Researcher: An arginine stands on one of this target's helices, close to a hydrophobic patch and a strand. The protein is a putative restriction endonuclease domain-containing protein from Cyanophyceae, possibly just one domain of it.

The target sequence is MTATLPIAHFSITDYHRMIEAGIIGDRRIELINGLLVEMSPEGVEHTYFEENLAKQLEKALAGKAYVRENKPITLADSEPEPDIAVVKLPRSQYLQHHPFAEHILLVVEVAKSSLPYDRTIKKELYAQANIPEYWLVDLQNRRVMVWRSPQGKTYQTELECNLADLLSMAAFPKLSITVASIFAD

The starting minibinder, 67 residues long, is QFGPNVILSFEDAKKLAKQFMKEHGISGDDPEDIADFLEKKIADSDSDHLNLMKFLLAIIKKYLKNQ

Structure prediction before any mutation:
Amino acid sequence: MTATLPIAHFSITDYHRMIEAGIIGDRRIELINGLLVEMSPEGVEHTYFEENLAKQLEKALAGKAYVRENKPITLADSEPEPDIAVVKLPRSQYLQHHPFAEHILLVVEVAKSSLPYDRTIKKELYAQANIPEYWLVDLQNRRVMVWRSPQGKTYQTELECNLADLLSMAAFPKLSITVASIFAD
Amino acid sequence: QFGPNVILSFEDAKKLAKQFMKEHGISGDDPEDIADFLEKKIADSDSDHLNLMKFLLAIIKKYLKNQ
Repeated sequence: MTATLPIAHFSITDYHRMIEAGIIGDRRIELINGLLVEMSPEGVEHTYFEENLAKQLEKALAGKAYVRENKPITLADSEPEPDIAVVKLPRSQYLQHHPFAEHILLVVEVAKSSLPYDRTIKKELYAQANIPEYWLVDLQNRRVMVWRSPQGKTYQTELECNLADLLSMAAFPKLSITVASIFAD
Repeated sequence: QFGPNVILSFEDAKKLAKQFMKEHGISGDDPEDIADFLEKKIADSDSDHLNLMKFLLAIIKKYLKNQ
């Protein structure tokens, strides 16, 4: 027997048909560059520090932007569920569709074991989509990598923010949080 | 290595294929009839969901081969 299933590349509309049919269910699946990717369960540190950051961003951005946690964004050939997405108001527009790249001010991924994936494949994905800013919260090294100014598959600006640094979004440069507060336990 | 495709079950593939059939006014639960429908849609180059239909067909044919 020589049968192996072919690797299939799916469109966004294919993926939505799968969701509508109920066959994705409660599995942690994303569509990434046309491929269905099943994500590992989140560990306790990931959940804790992601929530820390989301709450601080919600507080800092109250009335200025909408902070989404673990919800889809719709890109050309992908529909990831980033740990945090900061998107434009009004929130009601997202009754019609998930945020598109043009609605997104910031994407955040919180990573420990997924660090190689989030630093390479996810970074390239978000840059290609023209998402203006990407943060990688590196739980292993207790730092935040910041990428801005997407051009093609790369970001033109790269910053490393350590515990002593202030962190701000380019879209709201006067609103900052301390990196240390992200890792507060 | 990251990223092997998620495996859809025969039941998942059948469920989605039946929804496509229903949209085209066709009903049926027989895997052979479902495969025939998918083959016709693929051949017609009516391709809104061509890659998805090819994938569903592969799963259903694998099931039929193993009966």

How does it sit?

Modeller: Every structure and outcome here is a computed prediction, not a measurement. The binder's first helix lies across that arginine, the target's Arg17, and its neighbours Met18, Ala21 and Ile23. Its third helix covers the target's Ala8 and Phe10, and its N-terminal stretch reaches the target's Ile29 and Leu36. Each mutant is compared with the template, the best design so far.

Researcher: What does His49Lys do in the binder?

Modeller: It is predicted to weaken binding. This loop histidine rests against the target's Thr13 and Arg17 and hydrogen-bonds to Asp14. With lysine, the binder has no reliable placement. Lysine could pair with an aspartate, but its length and a positive charge beside Arg17 may count against it.

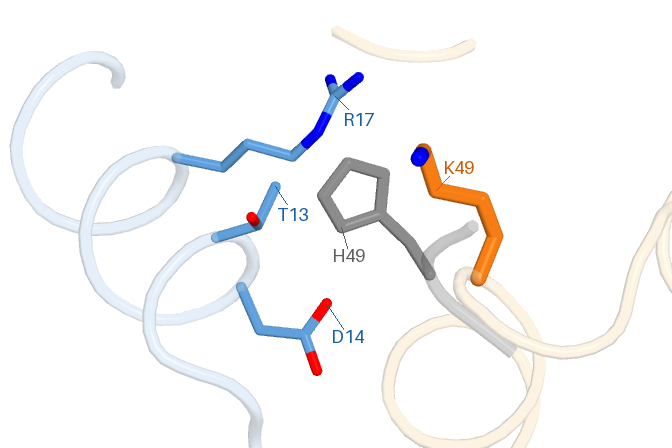
His49Lys near the target's Thr13, Asp14 and Arg17, with the old side chain gray, the new one orange and target residues blue. Throughout, dashed lines are the polar contacts of just the one model drawn; only those that persist from model to model count as bonds in the text.

Researcher: And Val6Ile?

Modeller: Computed binding is essentially unchanged. Valine touches the target's Ile29 and Leu36. Isoleucine keeps both and reaches Arg27, but the extra contact brings no evident benefit, so valine stays.

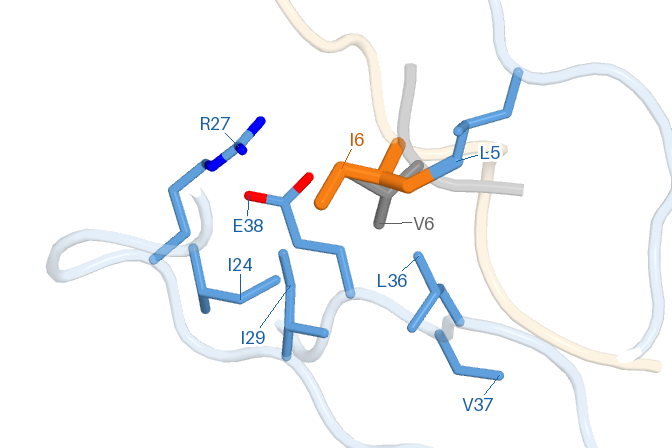
Val6Ile with target residues including Arg27, Ile29 and Leu36.

Researcher: What about Glu23Val, in the first helix?

Modeller: That is expected to reduce affinity. The glutamate forms a salt bridge with the target's Arg17, which valine cannot make, and the mutant's pose becomes uncertain. Charge pairing probably helps hold this helix in place.

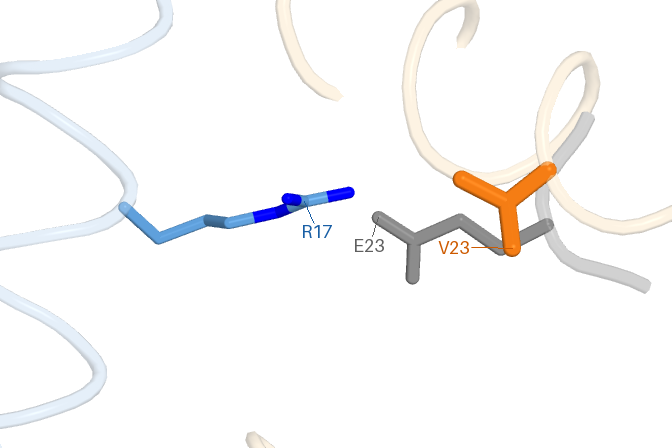
Glu23Val beside the target's Arg17.

Researcher: Phe20Tyr together with Leu52Phe?

Modeller: The pair ranks lower. Phe20 lies against the target's Arg17, while Leu52, in the third helix, meets its Phe10 and Asp14. Both replacements are larger and may crowd the interface, but no dependable pose emerges, and neither can be blamed individually.

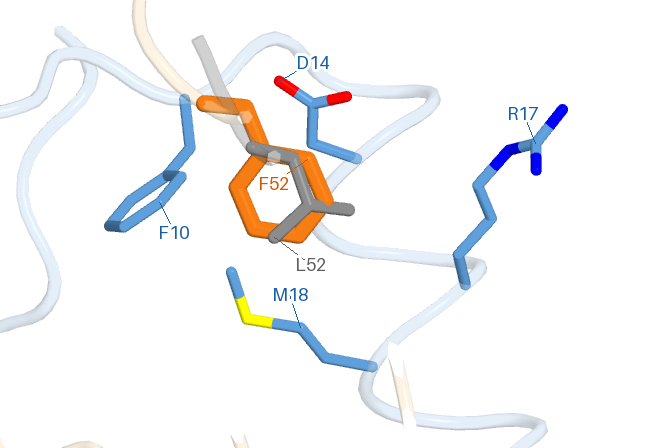
Leu52Phe among the target's Phe10, Asp14, Arg17 and Met18.

Researcher: How does Val6Trp fare?

Modeller: It ranks about level with the template. Tryptophan leaves the target's Ile29 and Leu36 for its Leu5, and the binder's Phe2 picks up the target's Val37. The bulky ring seems to trade one set of contacts for another, and it is not kept.

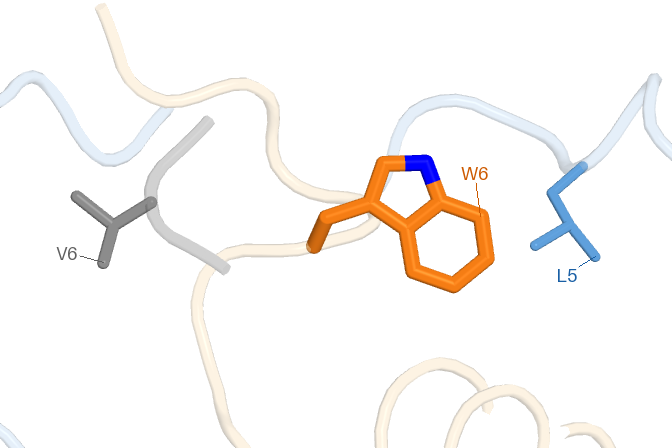
Val6Trp near the target's Leu5, with the old binder laid onto the new pose.

Researcher: And Leu52Ala?

Modeller: This mutant is expected to be a weaker binder. Alanine has little with which to replace leucine's contact with the target's Phe10 and Asp14, and the binder no longer settles convincingly. I infer that this spot needs hydrophobic bulk.

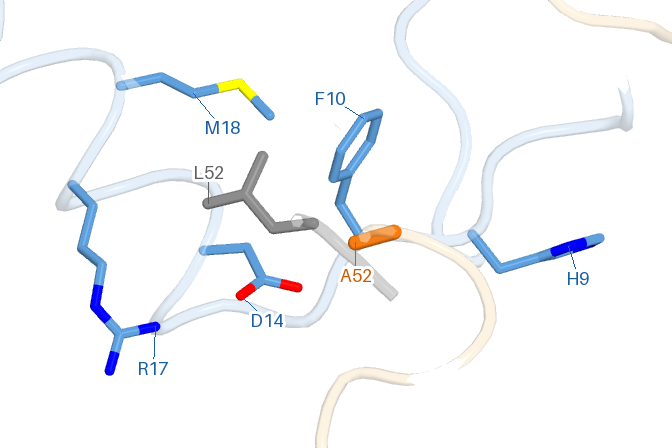
Leu52Ala with target residues including Phe10 and Asp14.

Researcher: What happens with Asn5Leu?

Modeller: Computed binding goes up, and this mutant becomes the template. The asparagine has no lasting contact with the target, whereas leucine nestles against the target's Leu35. Backbone hydrogen bonds also appear, from the binder's Pro4 to the target's Glu38 and from Val6 to the target's Leu36. The hydrophobic contact probably helps the binder's short strand pair with the target's.

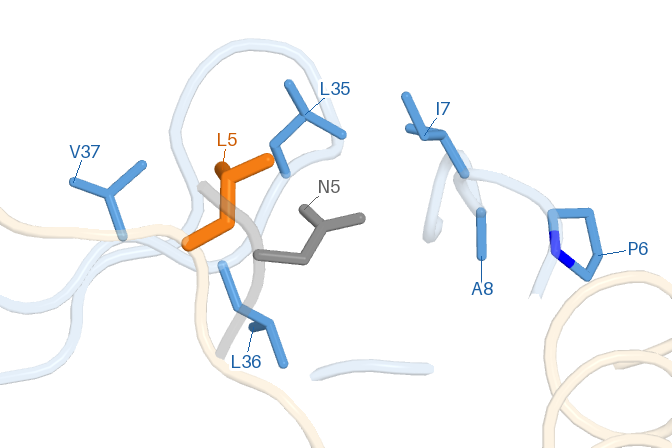
Asn5Leu with target residues including Leu35, Leu36 and Val37.

Researcher: Phe2Asn, in the N-terminal loop?

Modeller: Predicted affinity holds steady. Phenylalanine touches the target's Val37, Tyr117 and Ile121, and asparagine retains only Tyr117. The ring appears dispensable, though the template stays as it is.

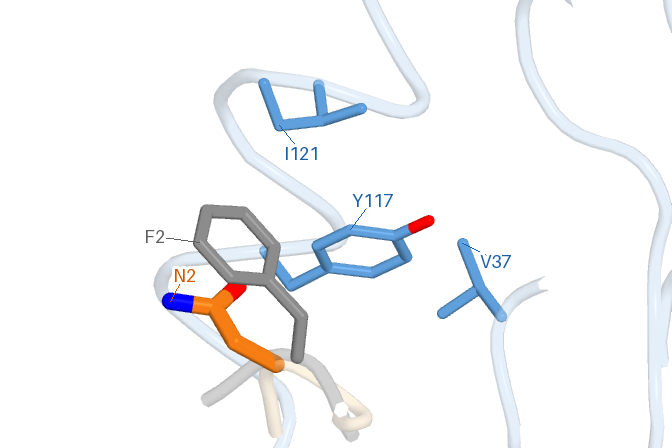
Phe2Asn near the target's Val37, Tyr117 and Ile121.

Researcher: And Pro4Lys?

Modeller: It is expected to enhance affinity, and the template now carries Lys4 and Leu5. Both proline and lysine make a backbone hydrogen bond with the target's Glu38, while elsewhere the binder's Ala58 gains contact with the target's Pro6. Removing proline may ease the strand's geometry, and a positive charge may suit the nearby glutamate. No salt bridge appears, however, so the contacts leave the cause open.

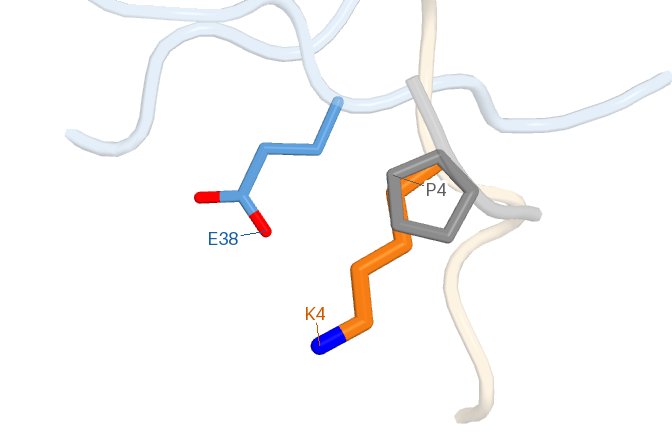
Pro4Lys beside the target's Glu38.

Researcher: What about Leu5Ile with Asp12Ile?

Modeller: Computed binding goes down sharply. In the template, Leu5 meets the target's Leu35, and Asp12, in the first helix, meets the target's Ile23. Isoleucine might seem suited to both hydrophobic partners, yet the mutant has no trustworthy pose. Its branching near the backbone could disturb either spot, and this pair cannot tell us which.

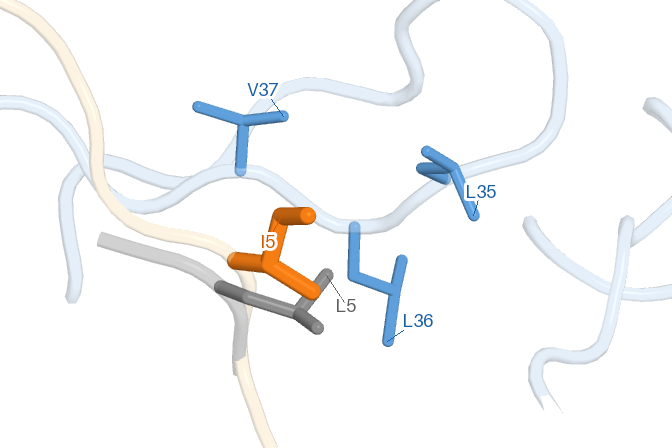
Leu5Ile near the target's Leu35, Leu36 and Val37.

Researcher: Lys4Phe?

Modeller: It ranks lower. The backbone bond to the target's Glu38 survives, but the binder's Lys15 loses contact with the target's Ile23. Since proline also does less well than lysine here, a flexible, positive side chain may be the better neighbour for that glutamate.

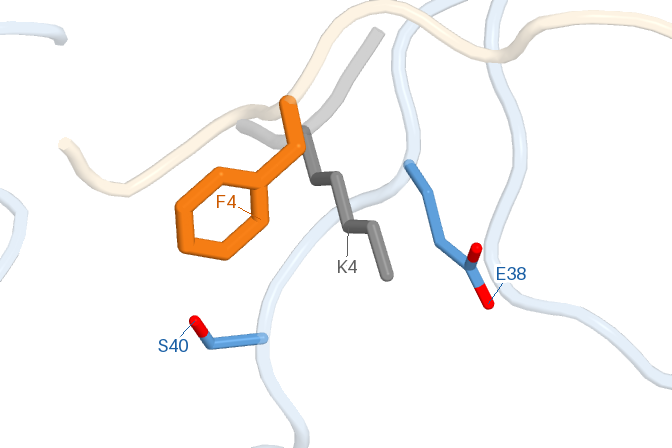
Lys4Phe with the target's Glu38 and Ser40.

Researcher: How about His49Asn?

Modeller: There is no appreciable change in computed binding, so histidine stays. Asparagine keeps the hydrogen bond to the target's Asp14 but gives up Thr13 and Arg17. The binder's Gln19 gains the target's Glu20, and Ala58 loses the target's Pro6. Taken with the lysine result, this suggests that a compact hydrogen-bonding group is what position 49 needs.

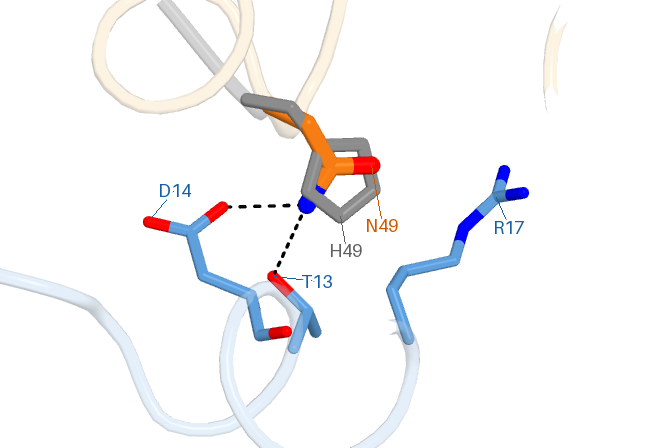
His49Asn near the target's Thr13, Asp14 and Arg17.

Researcher: And Leu8Ser?

Modeller: That is predicted to weaken binding greatly. This loop leucine spans the target's Ile23 and Leu36, and with small, polar serine the binder's position becomes doubtful. Leu8 probably anchors the stretch between the binder's strand and first helix.

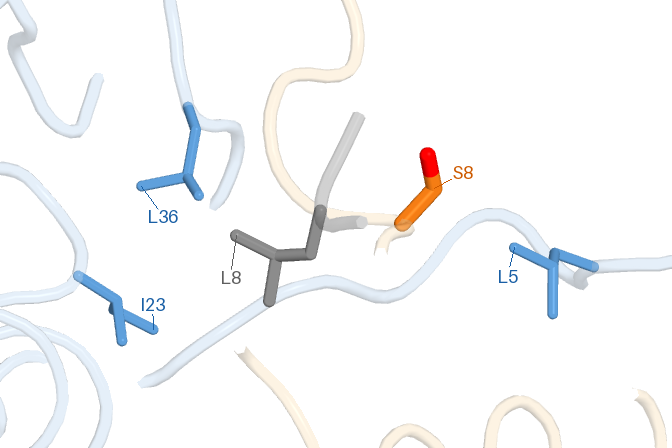
Leu8Ser with the target's Leu5, Ile23 and Leu36.

Researcher: Leu8Phe, at the same position?

Modeller: It ranks much the same as the template, which keeps leucine. The ring retains the target's Ile23 and Leu36 and adds Met18, Ile24 and Arg27, while the binder's Ile7 backbone hydrogen-bonds to that arginine. The patch seems to need a sizeable hydrophobic group, with no further reward for exceeding leucine.

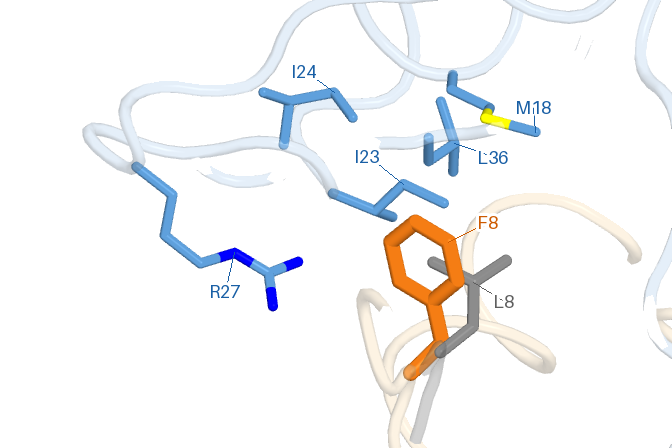
Leu8Phe among the target's Met18, Ile23, Ile24, Arg27 and Leu36.

Researcher: What does Lys4Asn do alongside Glu23Ser?

Modeller: Together they are expected to reduce affinity. Asn4 keeps the backbone bond with the target's Glu38, but Ser23 only grazes Arg17, so the salt bridge is gone. The binder's His49 also loses Arg17 and Ala58 loses the target's Pro6, although Gln19 gains a hydrogen bond to the backbone of the target's Glu20. The result agrees with both Glu23Val and Lys4Phe, so either change could contribute.

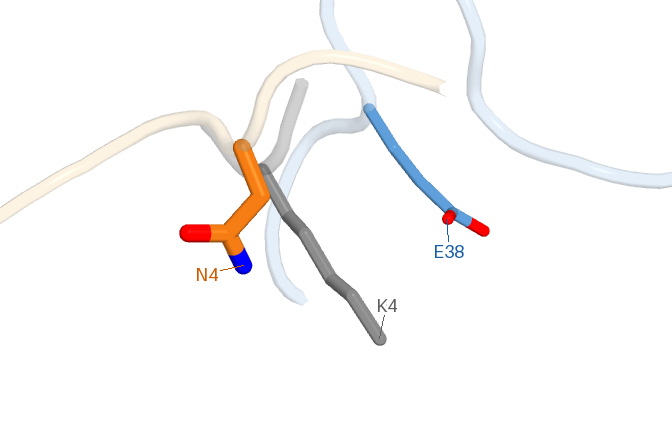
Lys4Asn beside the target's Glu38.

Researcher: And Val6Leu?

Modeller: Computed binding goes down. In this template, valine touches the target's Ile29, Leu36, Val37 and Glu38 and makes a backbone hydrogen bond with Leu36. Leucine keeps the Ile29 and Leu36 contacts and adds Arg27, but loses the other two and the bond. Valine's branched shape favors an extended backbone, which may matter once the strands pair. The neutral isoleucine and tryptophan results come from a template without that pairing.

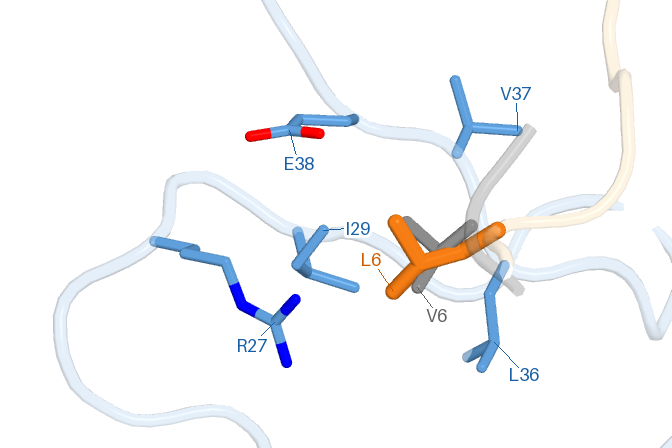
Val6Leu with the target's Arg27, Ile29, Leu36, Val37 and Glu38.

Researcher: Leu5Lys combined with Phe20Tyr?

Modeller: The mutant is expected to be a weaker binder. Lys5 merely brushes the target's Leu35 and Leu36, whereas Tyr20 lies against Arg17 as phenylalanine does. The lost hydrophobic contact is a plausible cause, but tyrosine is never tried alone, so it may share responsibility.

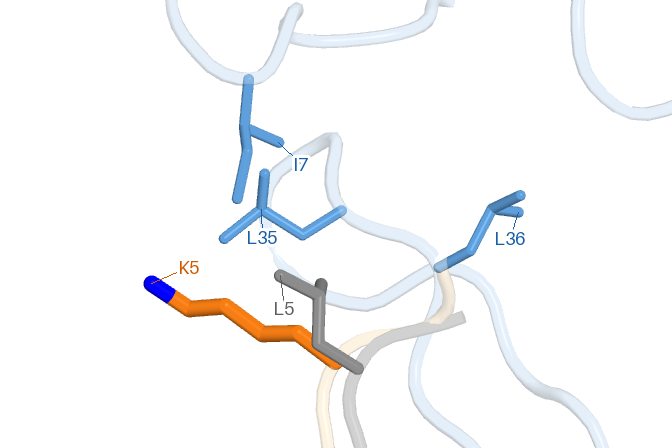
Leu5Lys near the target's Ile7, Leu35 and Leu36.

Researcher: What about Phe2Asn with Gln19Met?

Modeller: This pair is predicted to strengthen binding substantially, and it becomes the template. Phe2 here touches the target's Ser114 and Tyr117. Asparagine keeps both, adds Met39, and hydrogen-bonds to the backbone and side chain of Ser40. In the first helix, Gln19 touches only the target's Ala21, while methionine also lies along Arg17 and Glu20, probably against their nonpolar stems. One possible cost is that the binder's Glu23 now sits near the like-charged Glu20. Phe2Asn alone is neutral on an earlier template, but it lacks these hydrogen bonds there, so the gain cannot be assigned to either change.

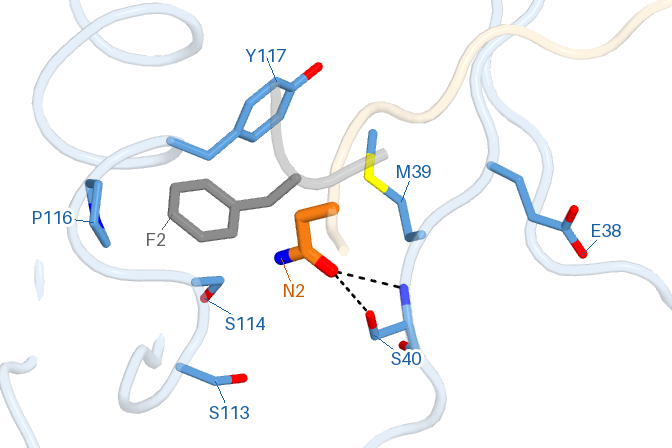
Phe2Asn with target residues including Met39, Ser40, Ser114 and Tyr117.

Researcher: Which design comes out best overall?

Modeller: That one, carrying Phe2Asn, Pro4Lys, Asn5Leu and Gln19Met. It ranks far higher than the start, and its interface is predicted with confidence.

Its sequence is QNGKLVILSFEDAKKLAKMFMKEHGISGDDPEDIADFLEKKIADSDSDHLNLMKFLLAIIKKYLKNQ

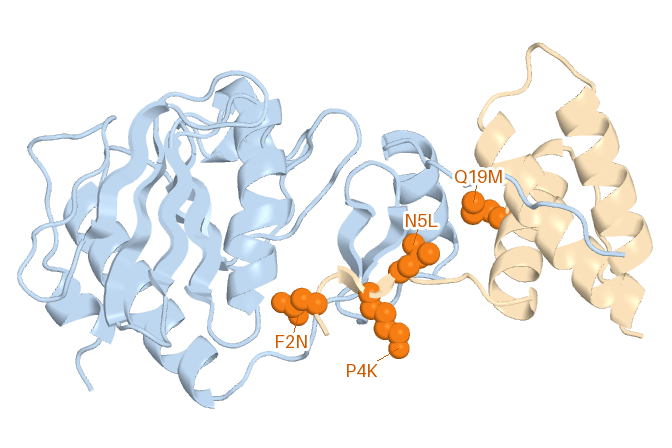
The final complex, with the target pale blue, the binder pale orange and side chains that differ from the start as orange spheres.

Researcher: So what does this target want from a binder?

Modeller: The predictions favor a short strand paired with the target's Leu36 to Glu38, carrying lysine at binder position 4, leucine at 5 against the target's Leu35, and valine at 6. Position 8 needs leucine or phenylalanine over the target's Ile23 and Leu36, and position 52 suits leucine against its Phe10. Around the target's Arg17 and Asp14, they favor glutamate at 23 for the salt bridge and histidine or asparagine at 49 for the hydrogen bond. Asparagine at 2 and methionine at 19 are favored as a pair.

They argue against shrinking the hydrophobic residues at 8 and 52, removing the acid at 23, or placing lysine at 49, phenylalanine at 4 or leucine at 6. Extra contacts alone are no promise of higher predicted affinity, especially when they come at the cost of a backbone hydrogen bond.